The site on this nucleotidyltransferase domain protein posed a mixed chemical problem. Small hydrophobic side chains lay among lysines, an arginine and polar loop groups, so a nanobody had to cover nonpolar surface while accommodating charges and hydrogen-bonding partners.

Target sequence: MRKIISSRIDKAIKEFCELLKQQLGGKLLATRLFGSVARGTATPESDIDILVVVKNEDKLTREIVIEAAVDINLKYDVVISPIIMSAARYSGPLFQETFFYKSIQEEGIPL

Starting nanobody: QLQLVETGGGLVKPGGSLRLSCVVSGFTFDNYELAWVRQAPGKELEWVSSIRSKSGSIYYEDSVKGRFTISTDNAKNTLYLQMSSLKPEDTAVYYCARVDLDDPLPIYWGQGTQVTVSS

A model of the two together, with the target as the first chain:
């Protein structure tokens, strides 16, 4: 991973997560980095994929996460691509059978 | 082994009250959150209320604020949900859940207890 891309991406991820903690508070349960950035195979064209697990998924919570991603993307010229999921859905048997869940277990990086 | 066992469910008339209990055993970490999560017939799971071990911070979903009270008795390793002014829409299976705040995935679940609010 190139030094300039890594530093910009690292700052973007850090500020995104700090903004989510500030604006969601106790509604936020976890954030996980996944995808090519988490695997160490990212290119300059790669999205920054972040799973955001919240207590309940509602309209206000979704708007907060999306607005935070837009703000950080503009500031750092990156593409944070959040996936928002309720705690119950993440723990549910249907989701736990998916390739995505297994990918998070194998390669996800706690933020 | 880690266990969460809910009791206290039952049939109650609208306007009535009920107290749910969850006995928690086998956990050794002290930075956690305990929660009540419910599933009404044909509905998705809904996080109803939770309490954090260290800060004592409490969460309530808007639909239960002022009617439900979450609490703990640490000497008994028990989580409670006092439900008052019960409505038919509160009819659901209520699950106890525990989150390790230092490693919040996975979430640990109990077996659930049925609450039915009906005339």
């Amino acid at each position: 991973m190139r030094k300039i891309i890594s530093s910009r991406i690292d700052k973007a991820i850090k500020e995104f997560c700090e903004l989510l903690k500030q604006q969601l508070g106790g509604k936020l349960l976890a954030t996980r980095l996944f995808g090519s950035v988490a695997r160490g195979t990212a290119t300059p064209e790669s999205d920054i994929d972040i799973l955001v697990v919240v207590k309940n998924e509602d309209k206000l919570t979704r708007e907060i996460v999306i607005e935070a991603a837009v703000d950080i993307n503009l500031k750092y010229d990156v593409v944070i691509s959040p996936i928002i999921m309720s705690a119950a859905r993440y723990s549910g048997p249907l989701f736990q059978e998916t390739f995505f869940y297994k990918s998070i277990q194998e390669e996800g990086i706690p933020l | 082994q880690l266990q969460l066992v809910e009791t206290g469910g039952g049939l109650v008339k609208p306007g009535g009250s009920l107290r749910l209990s969850c006995v928690v055993s086998g956990f050794t970490f002290d930075n956690y959150e305990l929660a009540w999560v419910r599933q009404a017939p044909g509905k998705e799971l809904e996080w109803v209320s939770s309490i954090r071990s260290k800060s004592g911070s409490i969460y309530y979903e808007d639909s239960v604020k002022g009617r439900f009270t979450i609490s703990t008795d640490n000497a008994k390793n028990t989580l409670y949900l006092q439900m008052s002014s019960l409505k038919p829409e509160d009819t659901a299976v209520y699950y106890c859940a525990r989150v390790d705040l230092d490693d919040p995935l996975p979430i640990y679940w109990g077996q659930g207890t049925q609450v039915t609010v009906s005339s």

All structures and binding outcomes came from prediction, not measurement. Residues were numbered sequentially along each chain, not by an antibody scheme.

In the starting model, binder E33, W47, S50, Y59 and E61 gathered around target K55 and N56. CDR3 covered target L29, A30, R32 and Y90, while framework L45 and W109 met the target helix at A88.

## Design 1: E33R and I107V

The E33R/I107V variant was assessed first, and its predicted binding was far weaker than the start's. Binder E33 had formed a salt bridge with target K55, and I107 had touched target A87. The variant could not be placed reliably. Charge repulsion was a plausible cause, but the pair did not isolate it.

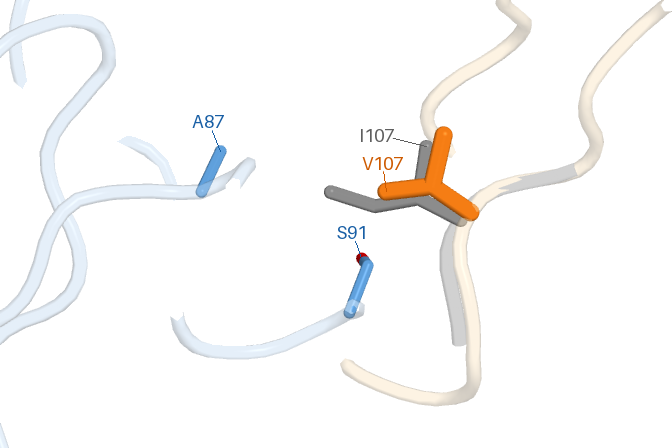
I107V laid onto the earlier pose near target A87 and S91, with the old side chain gray, the new orange and target residues blue. These views use one predicted model apiece and draw its polar contacts as dashes; the text goes by what most predictions agree on, which may be fewer bonds.

## Design 2: Y59N and L105D

Against the working design, still the start, Y59N/L105D lost heavily on predicted affinity. Binder Y59 had engaged target K55 and N56, while L105 lay against target A30, R32 and Y90. No dependable pose emerged. Both mutations removed packing surface, and either could have been responsible.

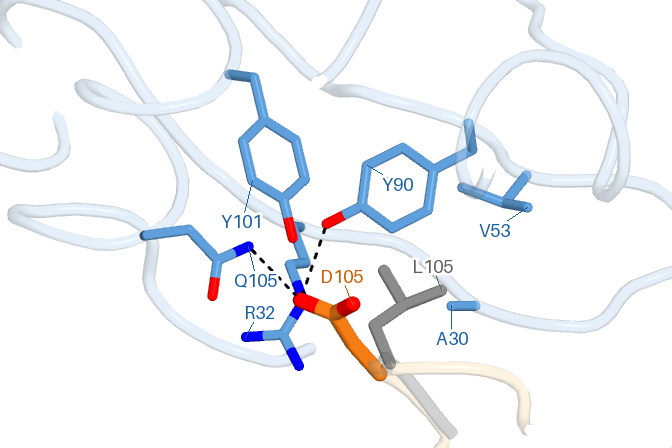
L105D with target A30, R32, V53 and Y90.

## Design 3: I107V

With I107V alone, modelled binding held about steady, and the mutation was not kept. The shorter side chain touched target S91 instead of A87, and several other contacts shifted. This tolerance pointed to E33R as the main liability in design 1.

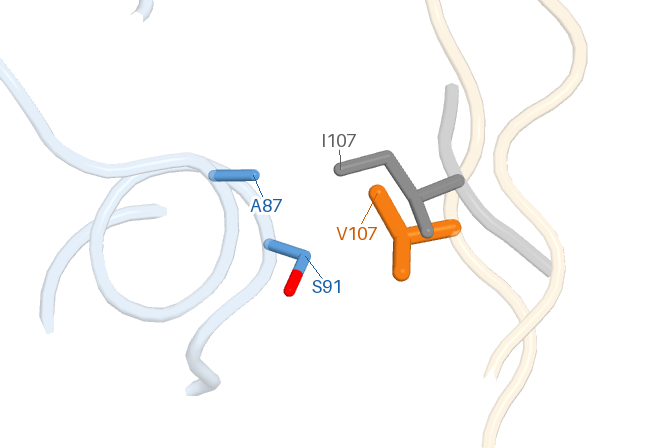
I107V with target A87 and S91.

## Design 4: R52L

R52L versus the working design gave a large predicted advantage to the working design. R52, in CDR2, had only grazed target L28, yet the leucine variant had no reliable pose. So faint a contact did not explain the loss.

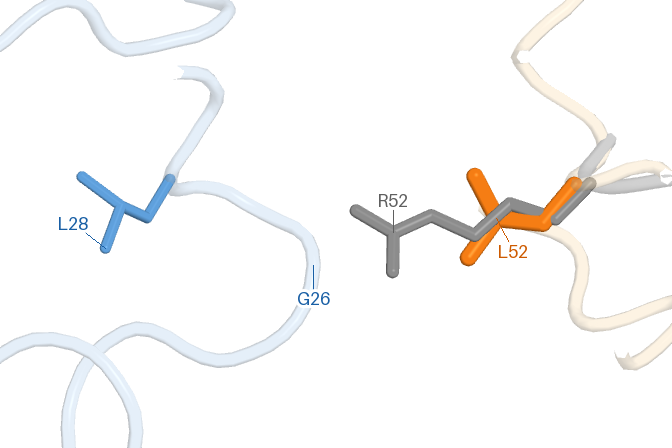
R52L laid onto the earlier pose near target G26 and L28.

## Design 5: R52I

Carrying R52I, the nanobody was predicted to be a far weaker binder. Again the light touch on target L28 gave way to an uncertain pose. Two hydrophobic replacements suggested that arginine's reach or polar tip mattered.

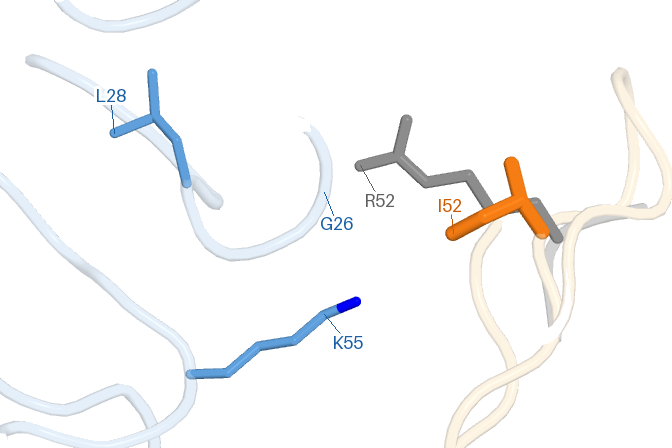
R52I laid onto the earlier pose near target G26, L28 and K55.

## Design 6: E33D and L105I

E33D with L105I was expected to weaken binding greatly, and no trustworthy pose was found. The shorter aspartate might have struggled to reach target K55, or the β-branched isoleucine might have fitted poorly against target A30, R32 and Y90. The two effects could not be separated.

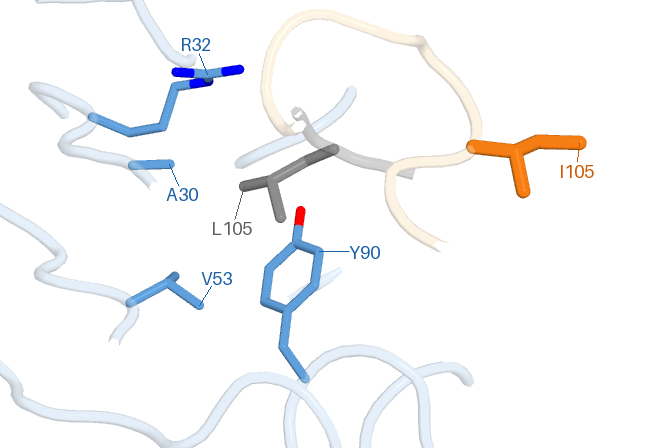
L105I laid onto the earlier pose near target A30, R32, V53 and Y90.

## Design 7: D103Y and L105R

Next came D103Y/L105R, whose computed binding was far weaker than the working design's. Binder D103 had paired with target R32, which L105 also touched, but the new contacts were uncertain. An arginine beside target R32 could have been repelled. All three designs altering binder L105 had fared badly, though each carried a second mutation.

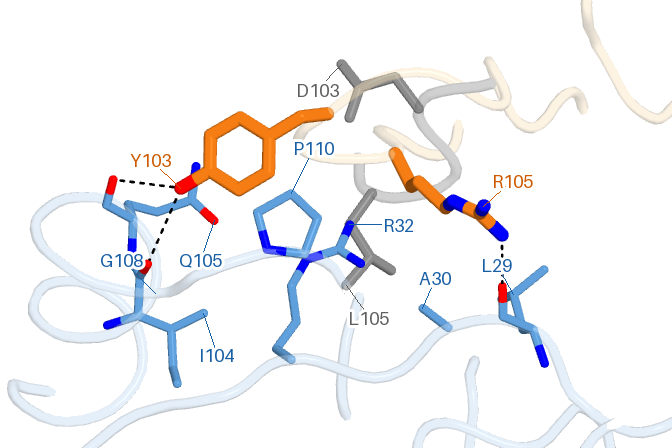
L105R and D103Y with target A30, R32, Q105 and P110.

## Design 8: F29S

Against the working design, F29S won on predicted affinity and was carried forward. Neither phenylalanine nor serine at this CDR1 position kept in contact with the target, so the contacts left the gain unexplained. An effect on loop shape was possible.

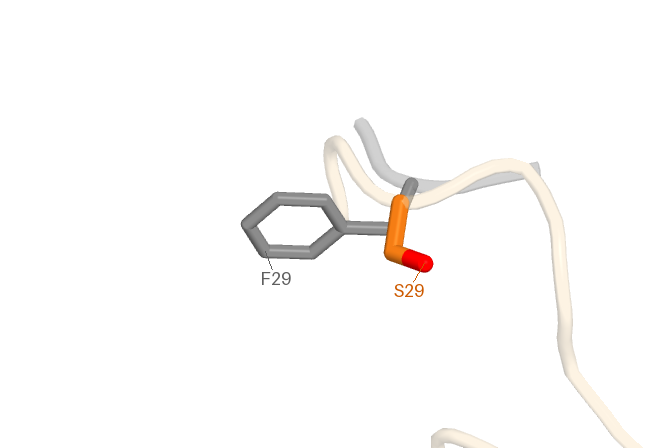
F29S, with no target residue close enough to draw.

## Design 9: K54R and D103A

With K54R and D103A added, modelled binding improved, and both joined the working design. Binder position 54 made no lasting contact before or after. At binder position 103, a salt bridge to target R32 gave way to alanine packing against target P110. The bridge was apparently dispensable, although neither mutation could be credited alone.

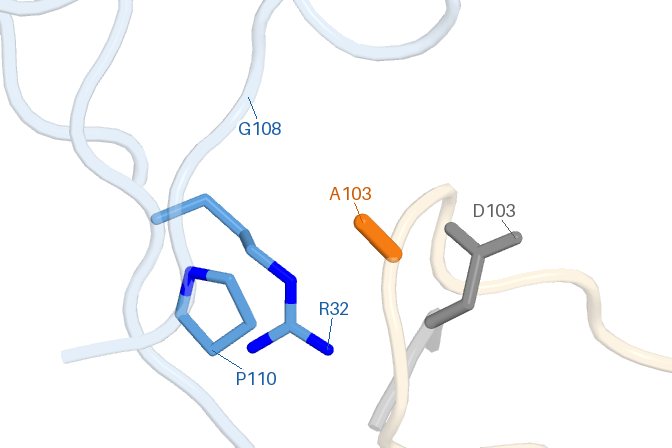
D103A near target R32, G108 and P110, with the old binder laid onto the new pose.

## Design 10: R52V

Between R52V and the working design, the predicted advantage lay heavily with the latter. Binder R52 by now hydrogen-bonded to the backbone of target L29. Valine's side chain could not do this and made no stable contact. Binder E33 and V99 also lost their packing on target L29, suggesting that the arginine helped seat its neighbours.

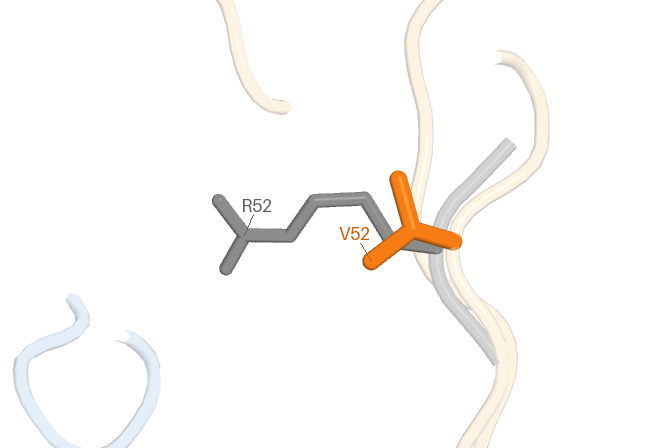
R52V, with the old binder laid onto the new pose and no target residue close enough to draw.

## Design 11: S50Y

Carrying S50Y, the nanobody was modelled as a weaker binder. Serine's hydrogen bond to target K55 was replaced by tyrosine packing against target G26 and K55. Despite new hydrogen bonds elsewhere, binder R52 came close to the like charge of target K55, and framework packing on target L29 and A88 disappeared. The ring was probably too bulky here.

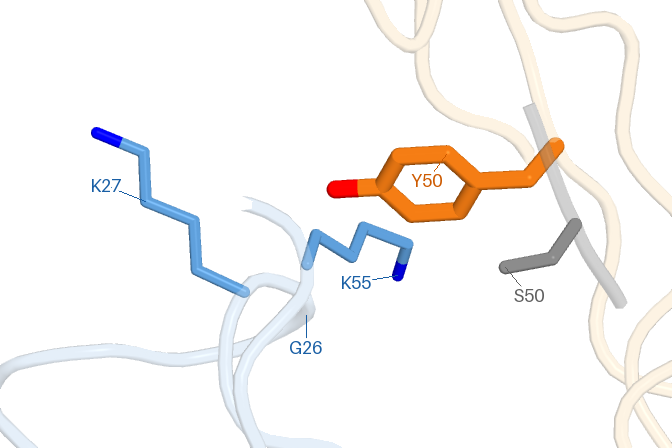
S50Y with target G26, K27 and K55.

## Design 12: R52K

R52K was expected to weaken binding sharply. Lysine kept the charge but lost the hydrogen bond to the target L29 backbone, and some CDR3 contacts with target Y90 went too. Charge alone seemed insufficient without arginine's longer reach and guanidinium donors.

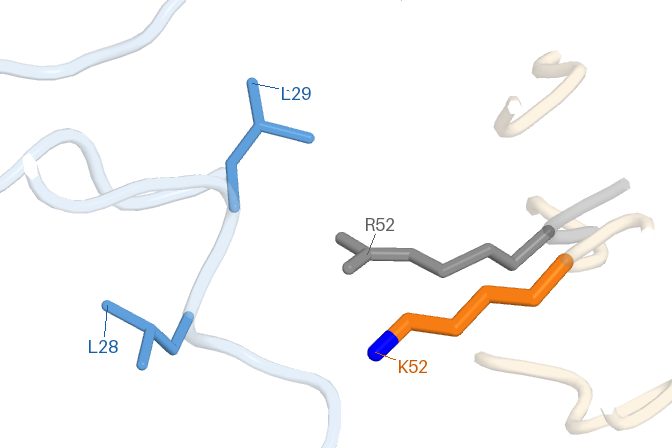
R52K with target L28 and L29.

## Design 13: S50D

The variant assessed here was S50D, and its predicted binding was far weaker than the working design's. Aspartate exchanged serine's hydrogen bond for packing and a salt bridge with target K55. Those contacts did not explain the loss. Burying another carboxylate at a lysine already paired with binder E33 may have cost more than it returned.

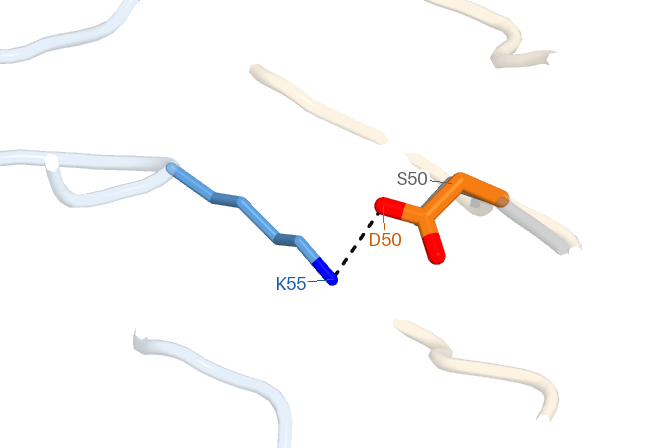
S50D with target K55.

## Design 14: P106R

P106R beat the working design on computed affinity and was kept. Proline had made no persistent contact, whereas arginine hydrogen-bonded to target Q105. A backbone hydrogen bond with that glutamine passed from binder P104 to L105, and binder Y59 regained its bond to target N56. The long polar side chain, a freer backbone or both may have helped.

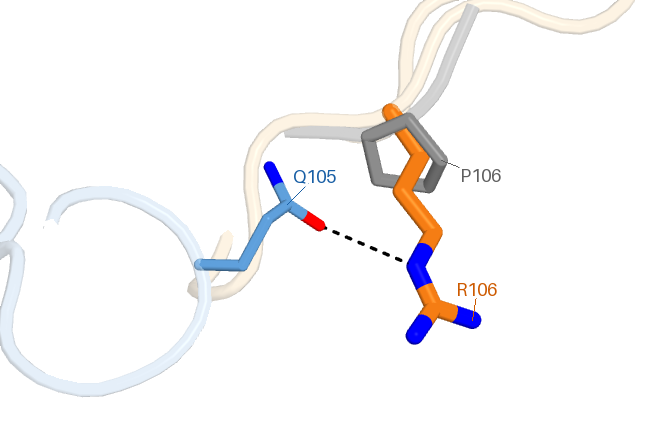
P106R with target Q105.

## Design 15: Y59L

With Y59L, predicted binding deteriorated greatly. Tyrosine had spanned target G26, K27 and K55 and hydrogen-bonded to target N56, but leucine reached only G26. Contacts gained by binder I107 and W109 apparently did not compensate for the ring and hydroxyl.

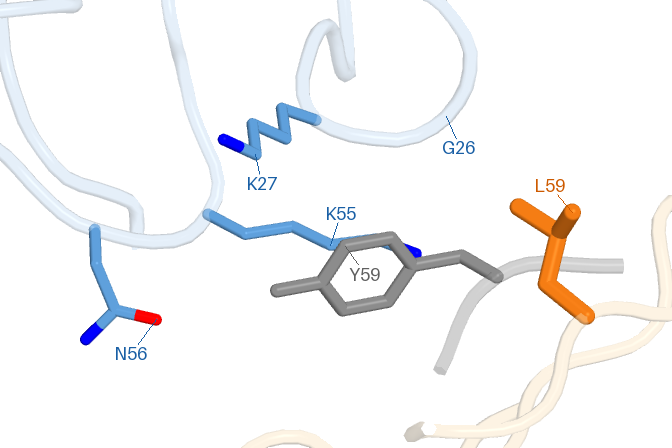
Y59L with target G26, K27, K55 and N56.

## Design 16: R52I and Y59H

For R52I/Y59H versus the working design, the prediction strongly favoured the working design. The nanobody adopted a different pose, with both new residues against target F99. Losing the hydrogen bonds to target L29 and N56 together may have unseated CDR2.

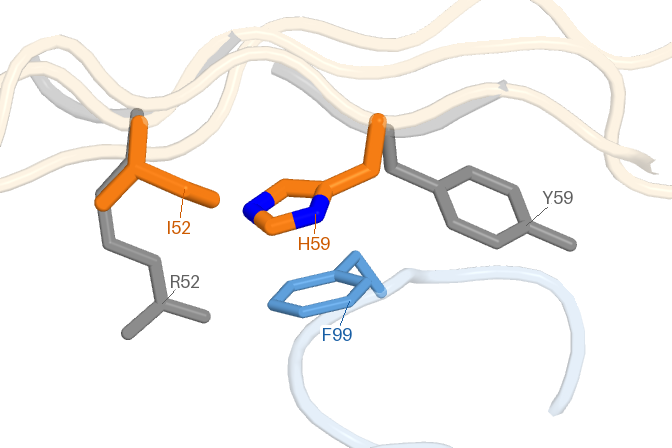
Y59H and R52I near target F99, with the old binder laid onto the new pose.

## Design 17: E33L and Y59F

Carrying E33L and Y59F, the nanobody was predicted to bind far more weakly. Leucine touched target L29 but gave up the salt bridge to target K55. Phenylalanine preserved the ring's packing but lost the hydrogen bond to target N56. Nonpolar contact seemed a poor substitute for at least one of these polar links.

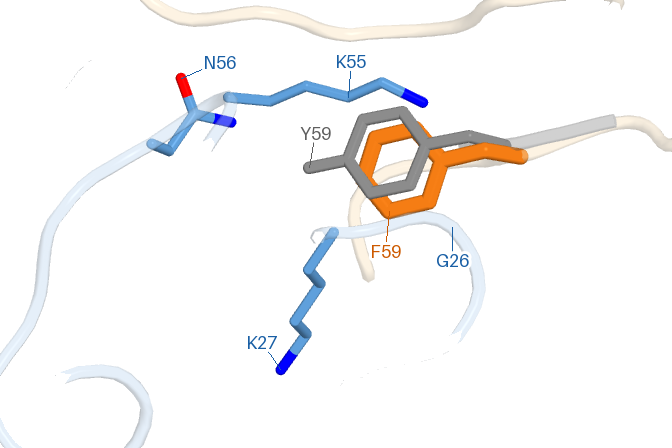
Y59F with target G26, K27, K55 and N56.

## Design 18: P104L

P104L was expected to weaken binding and was not kept. Leucine still rested on target Q105 and added backbone hydrogen bonds with target Y90 and Q105, while binder L105 lost its own bond to Q105. This exchange did not clearly explain the decline, but proline may have helped hold CDR3 in shape.

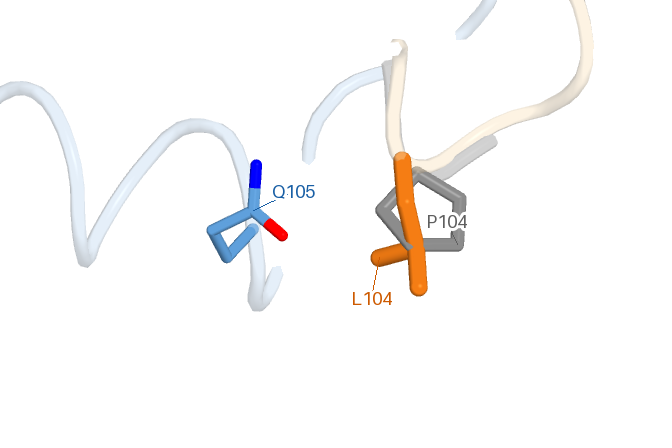
P104L with target Q105.

## What the predictions favoured

The best was design 14, combining F29S, K54R, D103A and P106R. Its predicted binding was far better than the start's, and its interface was modelled with confidence.

Final nanobody: QLQLVETGGGLVKPGGSLRLSCVVSGFTSDNYELAWVRQAPGKELEWVSSIRSRSGSIYYEDSVKGRFTISTDNAKNTLYLQMSSLKPEDTAVYYCARVDLDAPLRIYWGQGTQVTVSS

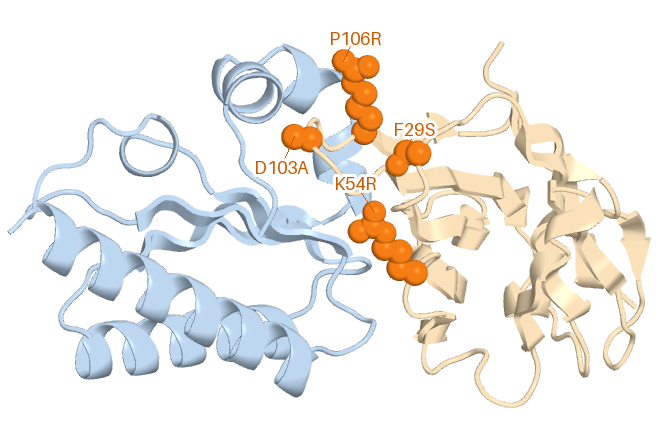
The final complex, with the target pale blue, the binder pale orange and side chains that differ from the start as orange spheres.

Around target K55 and N56, the predictions favoured a binder with glutamate at 33, a small neutral serine at 50 and tyrosine at 59, supported by the unvaried W47 and E61. They also favoured arginine at binder position 52, reaching the target L29 backbone.

In CDR3, they favoured proline at 104, leucine at 105 against target A30, R32 and Y90, and arginine at 106 toward target Q105. Alanine at 103 sat against target P110, and valine was tolerated at 107. Away from the interface, serine was preferred to phenylalanine at binder position 29. The evidence for binder positions 33, 54, 103 and 105 came only from paired mutations.

The predictions argued against replacing binder R52 even with lysine, adding bulk or negative charge at 50, and trading the polar contacts with target K55 and N56 for hydrophobic ones.